# Mutating a minibinder against bovine papillomavirus E6

Target, protein E6 from bovine papillomavirus type 1: MDLKPFARTNPFSGLDCLWCREPLTEVDAFRCMVKDFHVVIREGCRYGACTICLENCLATERRLWQGVPVTGEEAELLHGKTLDRLCIRCCYCGGKLTKNEKHRHVLFNEPFCKTRANIIRGRCYDCCRHGSRSKYP

Starting design, a 66-residue minibinder: GIIEEFERVVKSEDFAGHNPQYILSLVMELQKMIKEGKLSKKERKKVEELFEELYDKIIELLEEIQ

The site centres on a helical stretch of the target, from C53 to L64. Around it, target W19, F37 and V40 offer hydrophobic surface, and target R21, R42, R89, R116 and R121 supply positive charge. The binder meets this site with its second and third helices and the loop before helix 2.

All structures and outcomes here are computed rather than measured, so every effect on binding is a prediction. Each variant is made from the best design so far and compared with it. Residues belong to the binder unless marked as the target's.

## Helices 2 and 3 and the loop before them

The first variant combines L24N in helix 2 with I59Q and E63S in helix 3. L24 rests on target A59 and T60, and I59 only grazes target E61, I119 and R121. E63 lies against target I119 and forms a salt bridge with target R121.

Predicted binding is far stronger, and all three mutations are carried forward. The binder shifts its pose, with N24 hydrogen bonding to target T60 and R63. Q59 bonds to target E61 and T115 and touches target A117, while S63 gives up the salt bridge. The amides plausibly suit these polar neighbours better than hydrocarbon does, but the gain cannot be assigned to any one mutation.

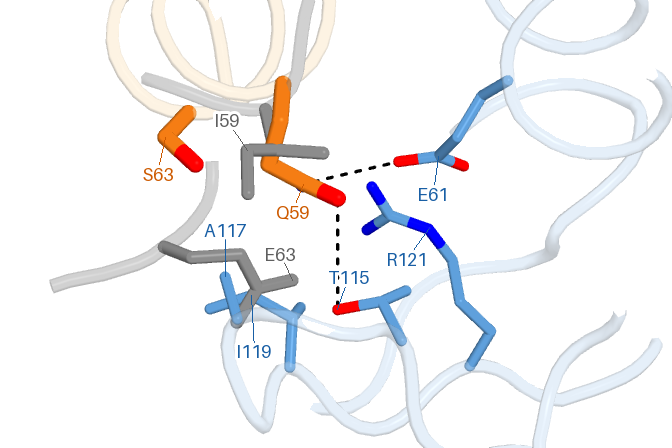
I59Q and E63S near target E61, T115, A117, I119 and R121, with the old binder laid onto the new pose, old side chains gray, new ones orange and target residues blue. These views use one predicted model apiece and draw its polar contacts as dashes; a bond that most other predictions lack is treated as absent in the text.

H18N changes a loop residue in faint contact with target W19. The variant ranks better and becomes the best design so far. N18 is just as marginal at the interface, so the contacts do not explain the gain.

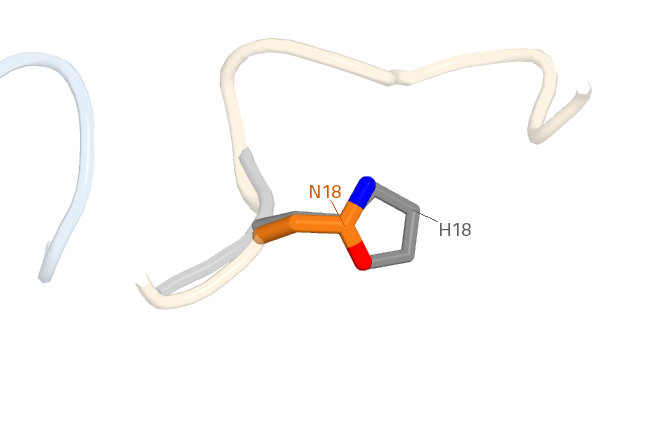
H18N, with no target residue close enough to be drawn.

Next, A16S in the loop is paired with E52D in helix 3. A16 sits against target L18, and E52 makes a salt bridge with target R116. Predicted affinity is about the same, and neither mutation is kept. S16 still touches target L18, while D52 retains the salt bridge and adds a backbone hydrogen bond with target R116. Either length of acidic side chain seems able to reach this arginine.

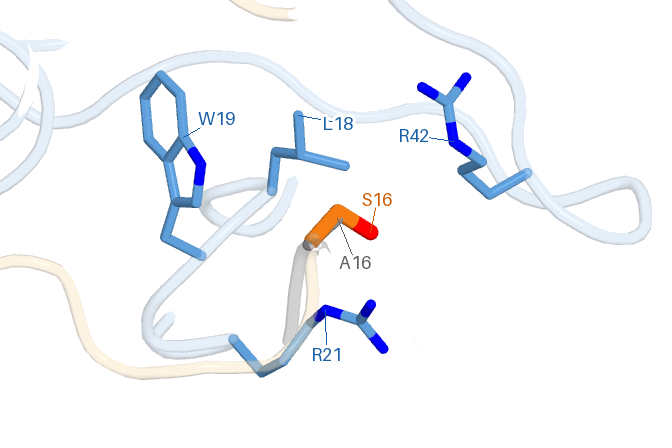
A16S beside target L18, W19, R21 and R42.

## The far end of helix 2

M28E replaces a methionine that leans on target R63. The ranking hardly moves, so M28 stays. E28 preserves the packing and adds a salt bridge to the arginine, but other contacts drop away, including the packing of Q31 against target R63. Those losses, or the cost of stripping water from the charges, may cancel the benefit.

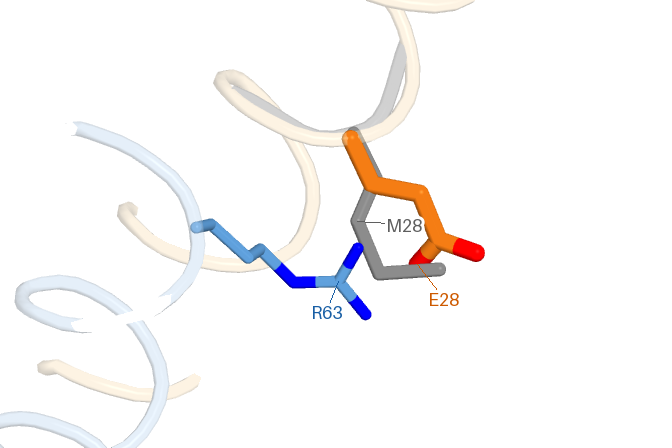
M28E next to target R63.

Further along the helix, K35E reverses the charge of a residue with no lasting target contact. Predicted binding is essentially unchanged, and the mutation is set aside. E35 does not engage the target either, which suggests that negative charge at this distance does little, even beside an arginine-rich site.

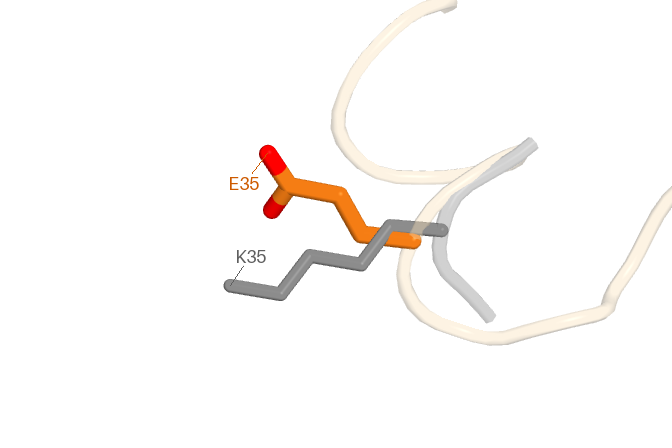
K35E, with no target residue within drawing range.

## The helical face opposite target N56 to W65

Q21F in helix 2 comes with Q59K in helix 3. Q21 lies against target N56. In the best design so far, the steady contact of Q59 is with target A117, and its earlier hydrogen bonds no longer appear.

This variant is predicted to bind worse. Both new residues keep the same packing partners, but N24 loses its hydrogen bond to target T60, and Y55 loses its bond to the backbone of target R116. A bulky ring or a positive charge near target R121 could unsettle the fit, though the two effects are not separated.

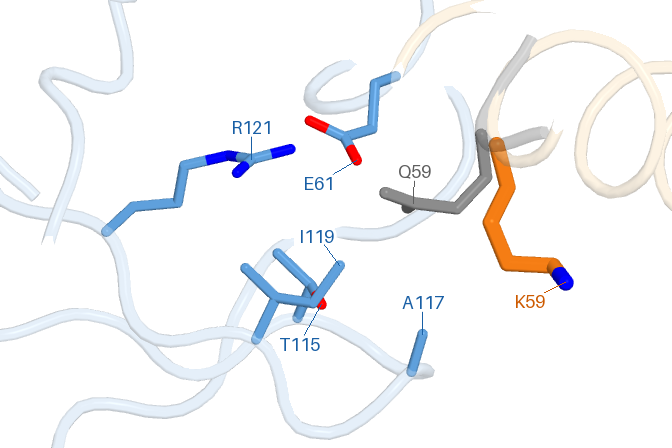
Q59K among target E61, T115, A117, I119 and R121.

Q59H and E64W both fall in helix 3, where Q59 touches target A117 and E64 forms a salt bridge with target R42. Predicted affinity is lower. H59 hydrogen bonds to target E61 and contacts target A117 and I119, while W64 lies across target V40 and R42. However, the salt bridge from position 64 is gone, and I58, L62 and I65 each lose some packing. The rings may make their contacts at their neighbours' expense.

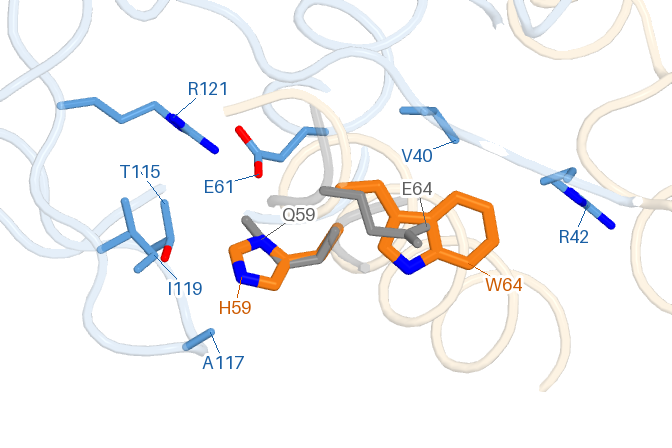
Q59H and E64W with target V40, R42, E61, A117 and I119 among the residues shown.

Y55H alters a helix 3 tyrosine that nestles among target E61, L64, W65 and R116 and hydrogen bonds to the backbone of that arginine. The result is inferior by the score. H55 keeps the packing partners but lacks the hydrogen bond, and N24 loses its bond to target R63. Histidine is probably too short to stand in for the tyrosine hydroxyl.

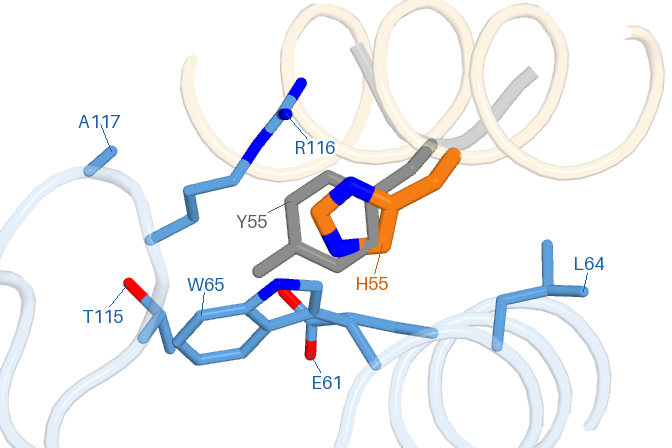
Y55H surrounded by target E61, L64, W65, T115, R116 and A117.

G17Q in the loop is combined with V27R in helix 2. G17 brushes target L18, W19 and R21, and V27 fits against target R63 and L64. Predicted binding is far weaker. Q17 gains a hydrogen bond to target R21, but D14 loses its salt bridge to that residue. R27 places a positive charge beside target R63, which loses its contacts with N24 and M28. Repulsion is a likely cause, although losing a flexible loop glycine may also contribute.

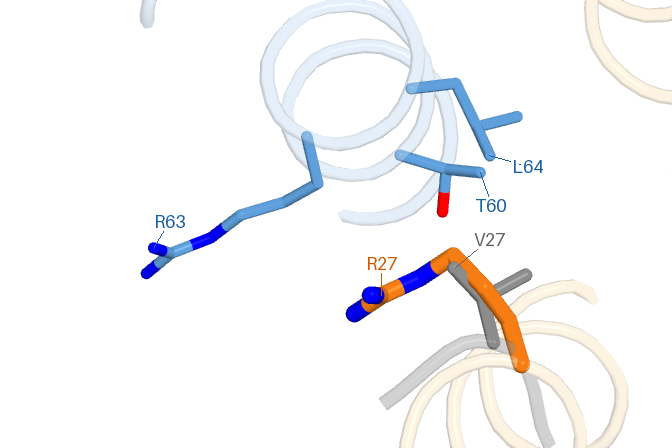
V27R facing target T60, R63 and L64.

## The loop, the C-terminal end and nearby helix positions

E64K reverses the charge of the helix 3 residue paired with target R42. The variant ranks about level with the best design so far and is not adopted. K64 now sits near a like charge, but D14 picks up a salt bridge with target R42, which may compensate. The ion pair at position 64 thus looks dispensable, and its loss alone is unlikely to explain the Q59H and E64W result.

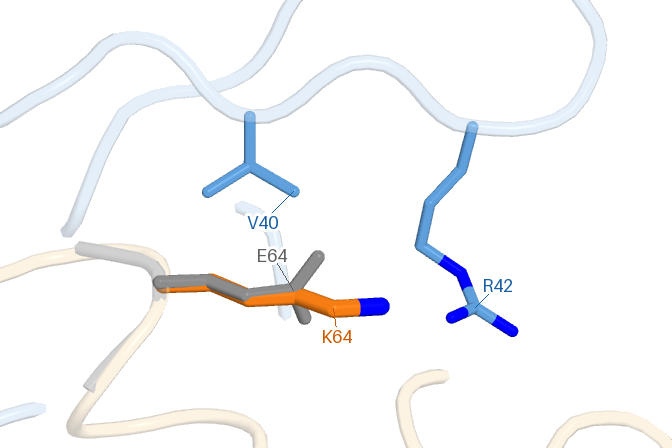
E64K near target V40 and R42.

A16S returns alongside M28Q, changing the loop alanine on target L18 and the helix 2 methionine on target R63. The pair ranks slightly worse. Both positions keep their packing and add hydrogen bonds, S16 to target R21 and Q28 to target R63. Meanwhile Q31 and Q59 lose packing, but they also do so with M28E and K35E, so the small decline has no clear structural explanation.

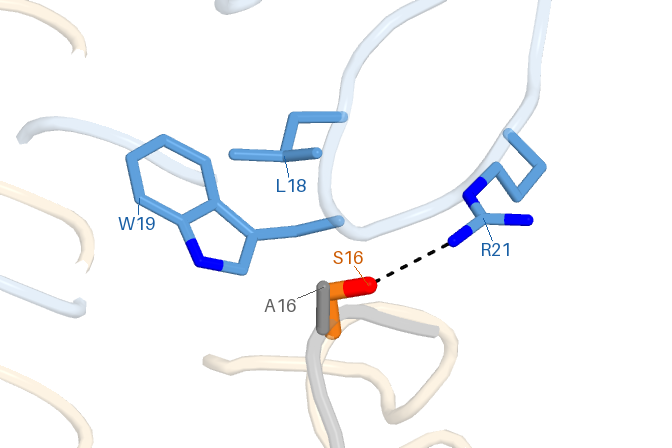
A16S with target L18, W19 and R21.

On its own, A16S adds just a hydroxyl to the side chain touching target L18. There is no appreciable change in predicted affinity, and alanine is retained. S16 makes the same contact, here without a bond to target R21. Either small residue appears to fit.

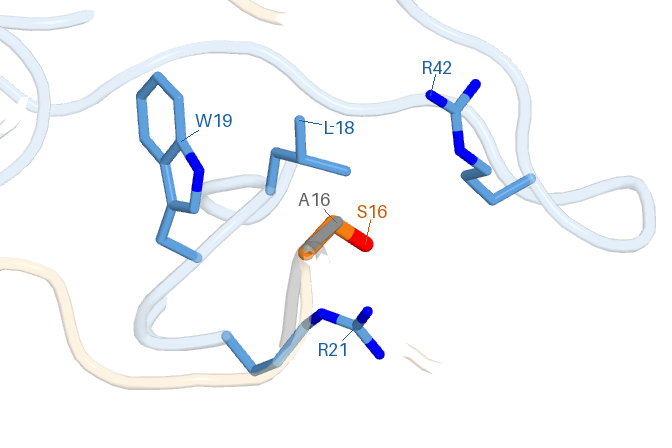
A16S shown against target L18, W19, R21 and R42.

Another variant joins A16S to Q21E and Q66L. A16 touches target L18, and Q21 touches target N56. The terminal Q66 rests on target F37 and R89, with a backbone hydrogen bond to target R89 and another hydrogen bond to target R121.

The combination is predicted to bind about as well as before and is not carried forward. S16 bonds to target R21, and E21 extends its packing to target I52. L66 loses the glutamine's hydrogen bonds but gains contact with target G94 and a backbone bond with target H38. The exchanges may roughly balance.

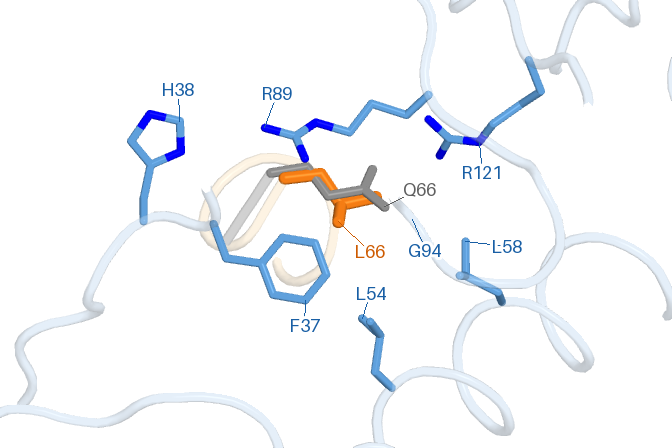
Q66L among target residues including F37, H38, R89, G94 and R121.

I65E changes the end of helix 3, where I65 sits among target W19, F37, V40 and A49 and shares a backbone hydrogen bond with target H38. Predicted affinity is far lower. The pose shifts, leaving E65 with only a glancing contact to target C87, and even the distant A16, Q21 and N24 lose interactions. Burying a carboxylate in this hydrophobic pocket is presumably too costly, which points to I65 as an anchor for the whole binder.

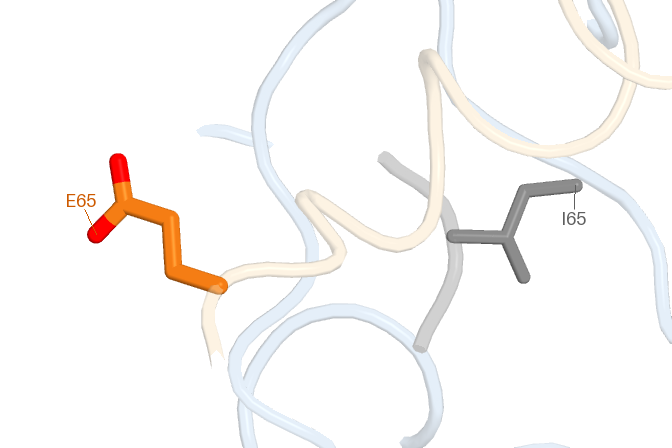
I65E, with the old binder laid onto the new pose and no target residue near enough to be drawn.

G17W, Q21V and L54W span the loop and both contacting helices. G17 skims target L18, W19 and R21, Q21 meets target N56, and L54 lies against target L64. Together the mutations rank worse. W17 settles on target W19 and R21, while V21 and W54 keep the existing partners. F15 gains contacts, but D14 loses its salt bridge to target R21, and A16 and I58 lose packing. The added bulk may rearrange the loop, though no single mutation can be blamed.

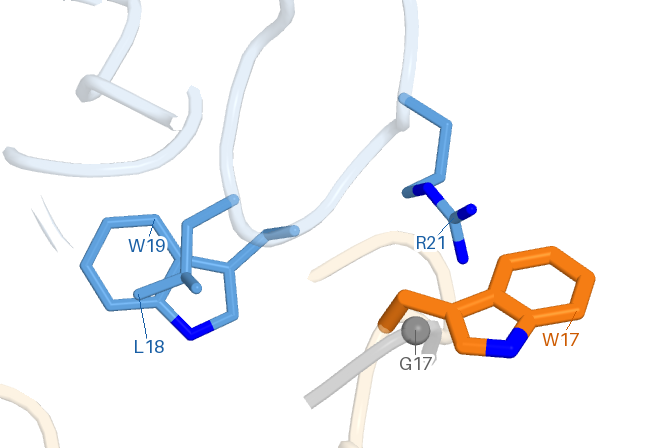
G17W beside target L18, W19 and R21.

## Positions facing target W19 and R63, and helix 1

L61N puts an amide in place of a helix 3 leucine that touches target W19. The variant is equivalent by the score, and leucine stays. N61 keeps that contact, hydrogen bonds to the tryptophan and also reaches target L18. This position probably lies at the rim of the hydrophobic patch, where a neutral polar group can find a partner.

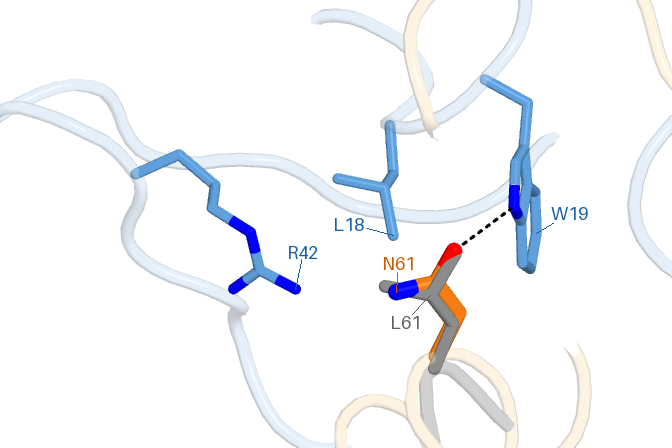
L61N near target L18, W19 and R42.

F6L is combined with M28E. F6, in helix 1, has no persistent contact with the target, and M28 leans on target R63. Predicted binding is slightly stronger, and both mutations are kept. E28 again adds a salt bridge to target R63, while L6 stays out of the interface. This time Q31, Y55 and Q59 retain the contacts they lose with M28E alone. F6L may subtly adjust how the binder's helices sit, but it is never tested by itself, so its role is uncertain.

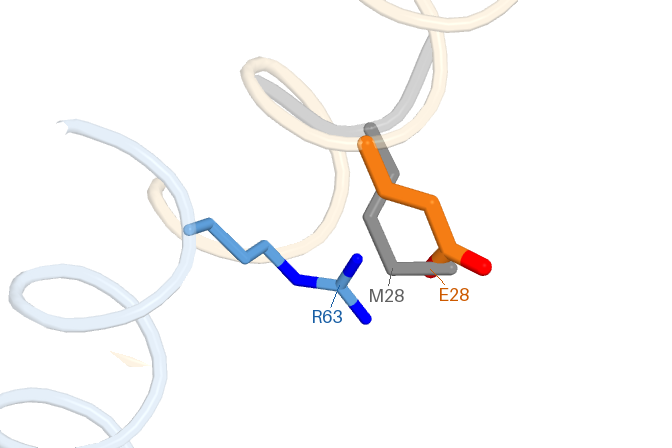
M28E opposite target R63.

## The whole interface

The best design overall carries F6L, H18N, L24N, M28E, I59Q and E63S. It ranks far better than the starting design, and its interface is predicted with confidence.

Final design: GIIEELERVVKSEDFAGNNPQYINSLVEELQKMIKEGKLSKKERKKVEELFEELYDKIQELLSEIQ

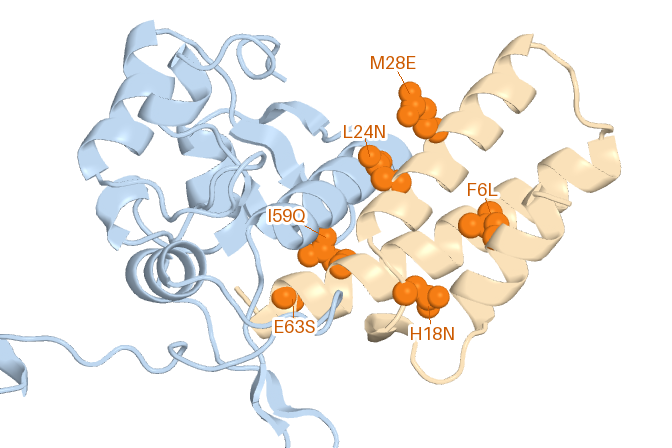
The whole final complex, with the target pale blue, the binder pale orange and the side chains that differ from the start as orange spheres.

The predictions favor a binder anchored by hydrophobic packing along helix 3. Position 65 calls for a nonpolar side chain such as isoleucine in the pocket of target W19, F37, V40 and A49. Position 55 prefers tyrosine to histidine, probably because it both packs and reaches the backbone of target R116. P20, V27, F51, L54, I58 and L62 cover the target helix, although none is varied in isolation.

Around this packing, the models favor polar groups matched to their neighbours. Asparagine at 24 and glutamine at 59 arrive with serine at 63 in the largest predicted gain, and asparagine at 18 helps for reasons the contacts do not reveal. Acidic residues meet the arginines: D14 pairs with target R21, E28 with target R63, and E52 and D56 with target R116. An extra salt bridge does not guarantee a better rank, however, and positions 16, 35, 61 and 64 tolerate the single mutations tried.

The predictions argue most clearly against an acidic residue at 65 and against shortening Y55 to histidine. With less certainty, because the mutations come in groups, they also disfavor positive charge at 27 beside target R63, large residues in place of G17, and lysine or histidine at 59.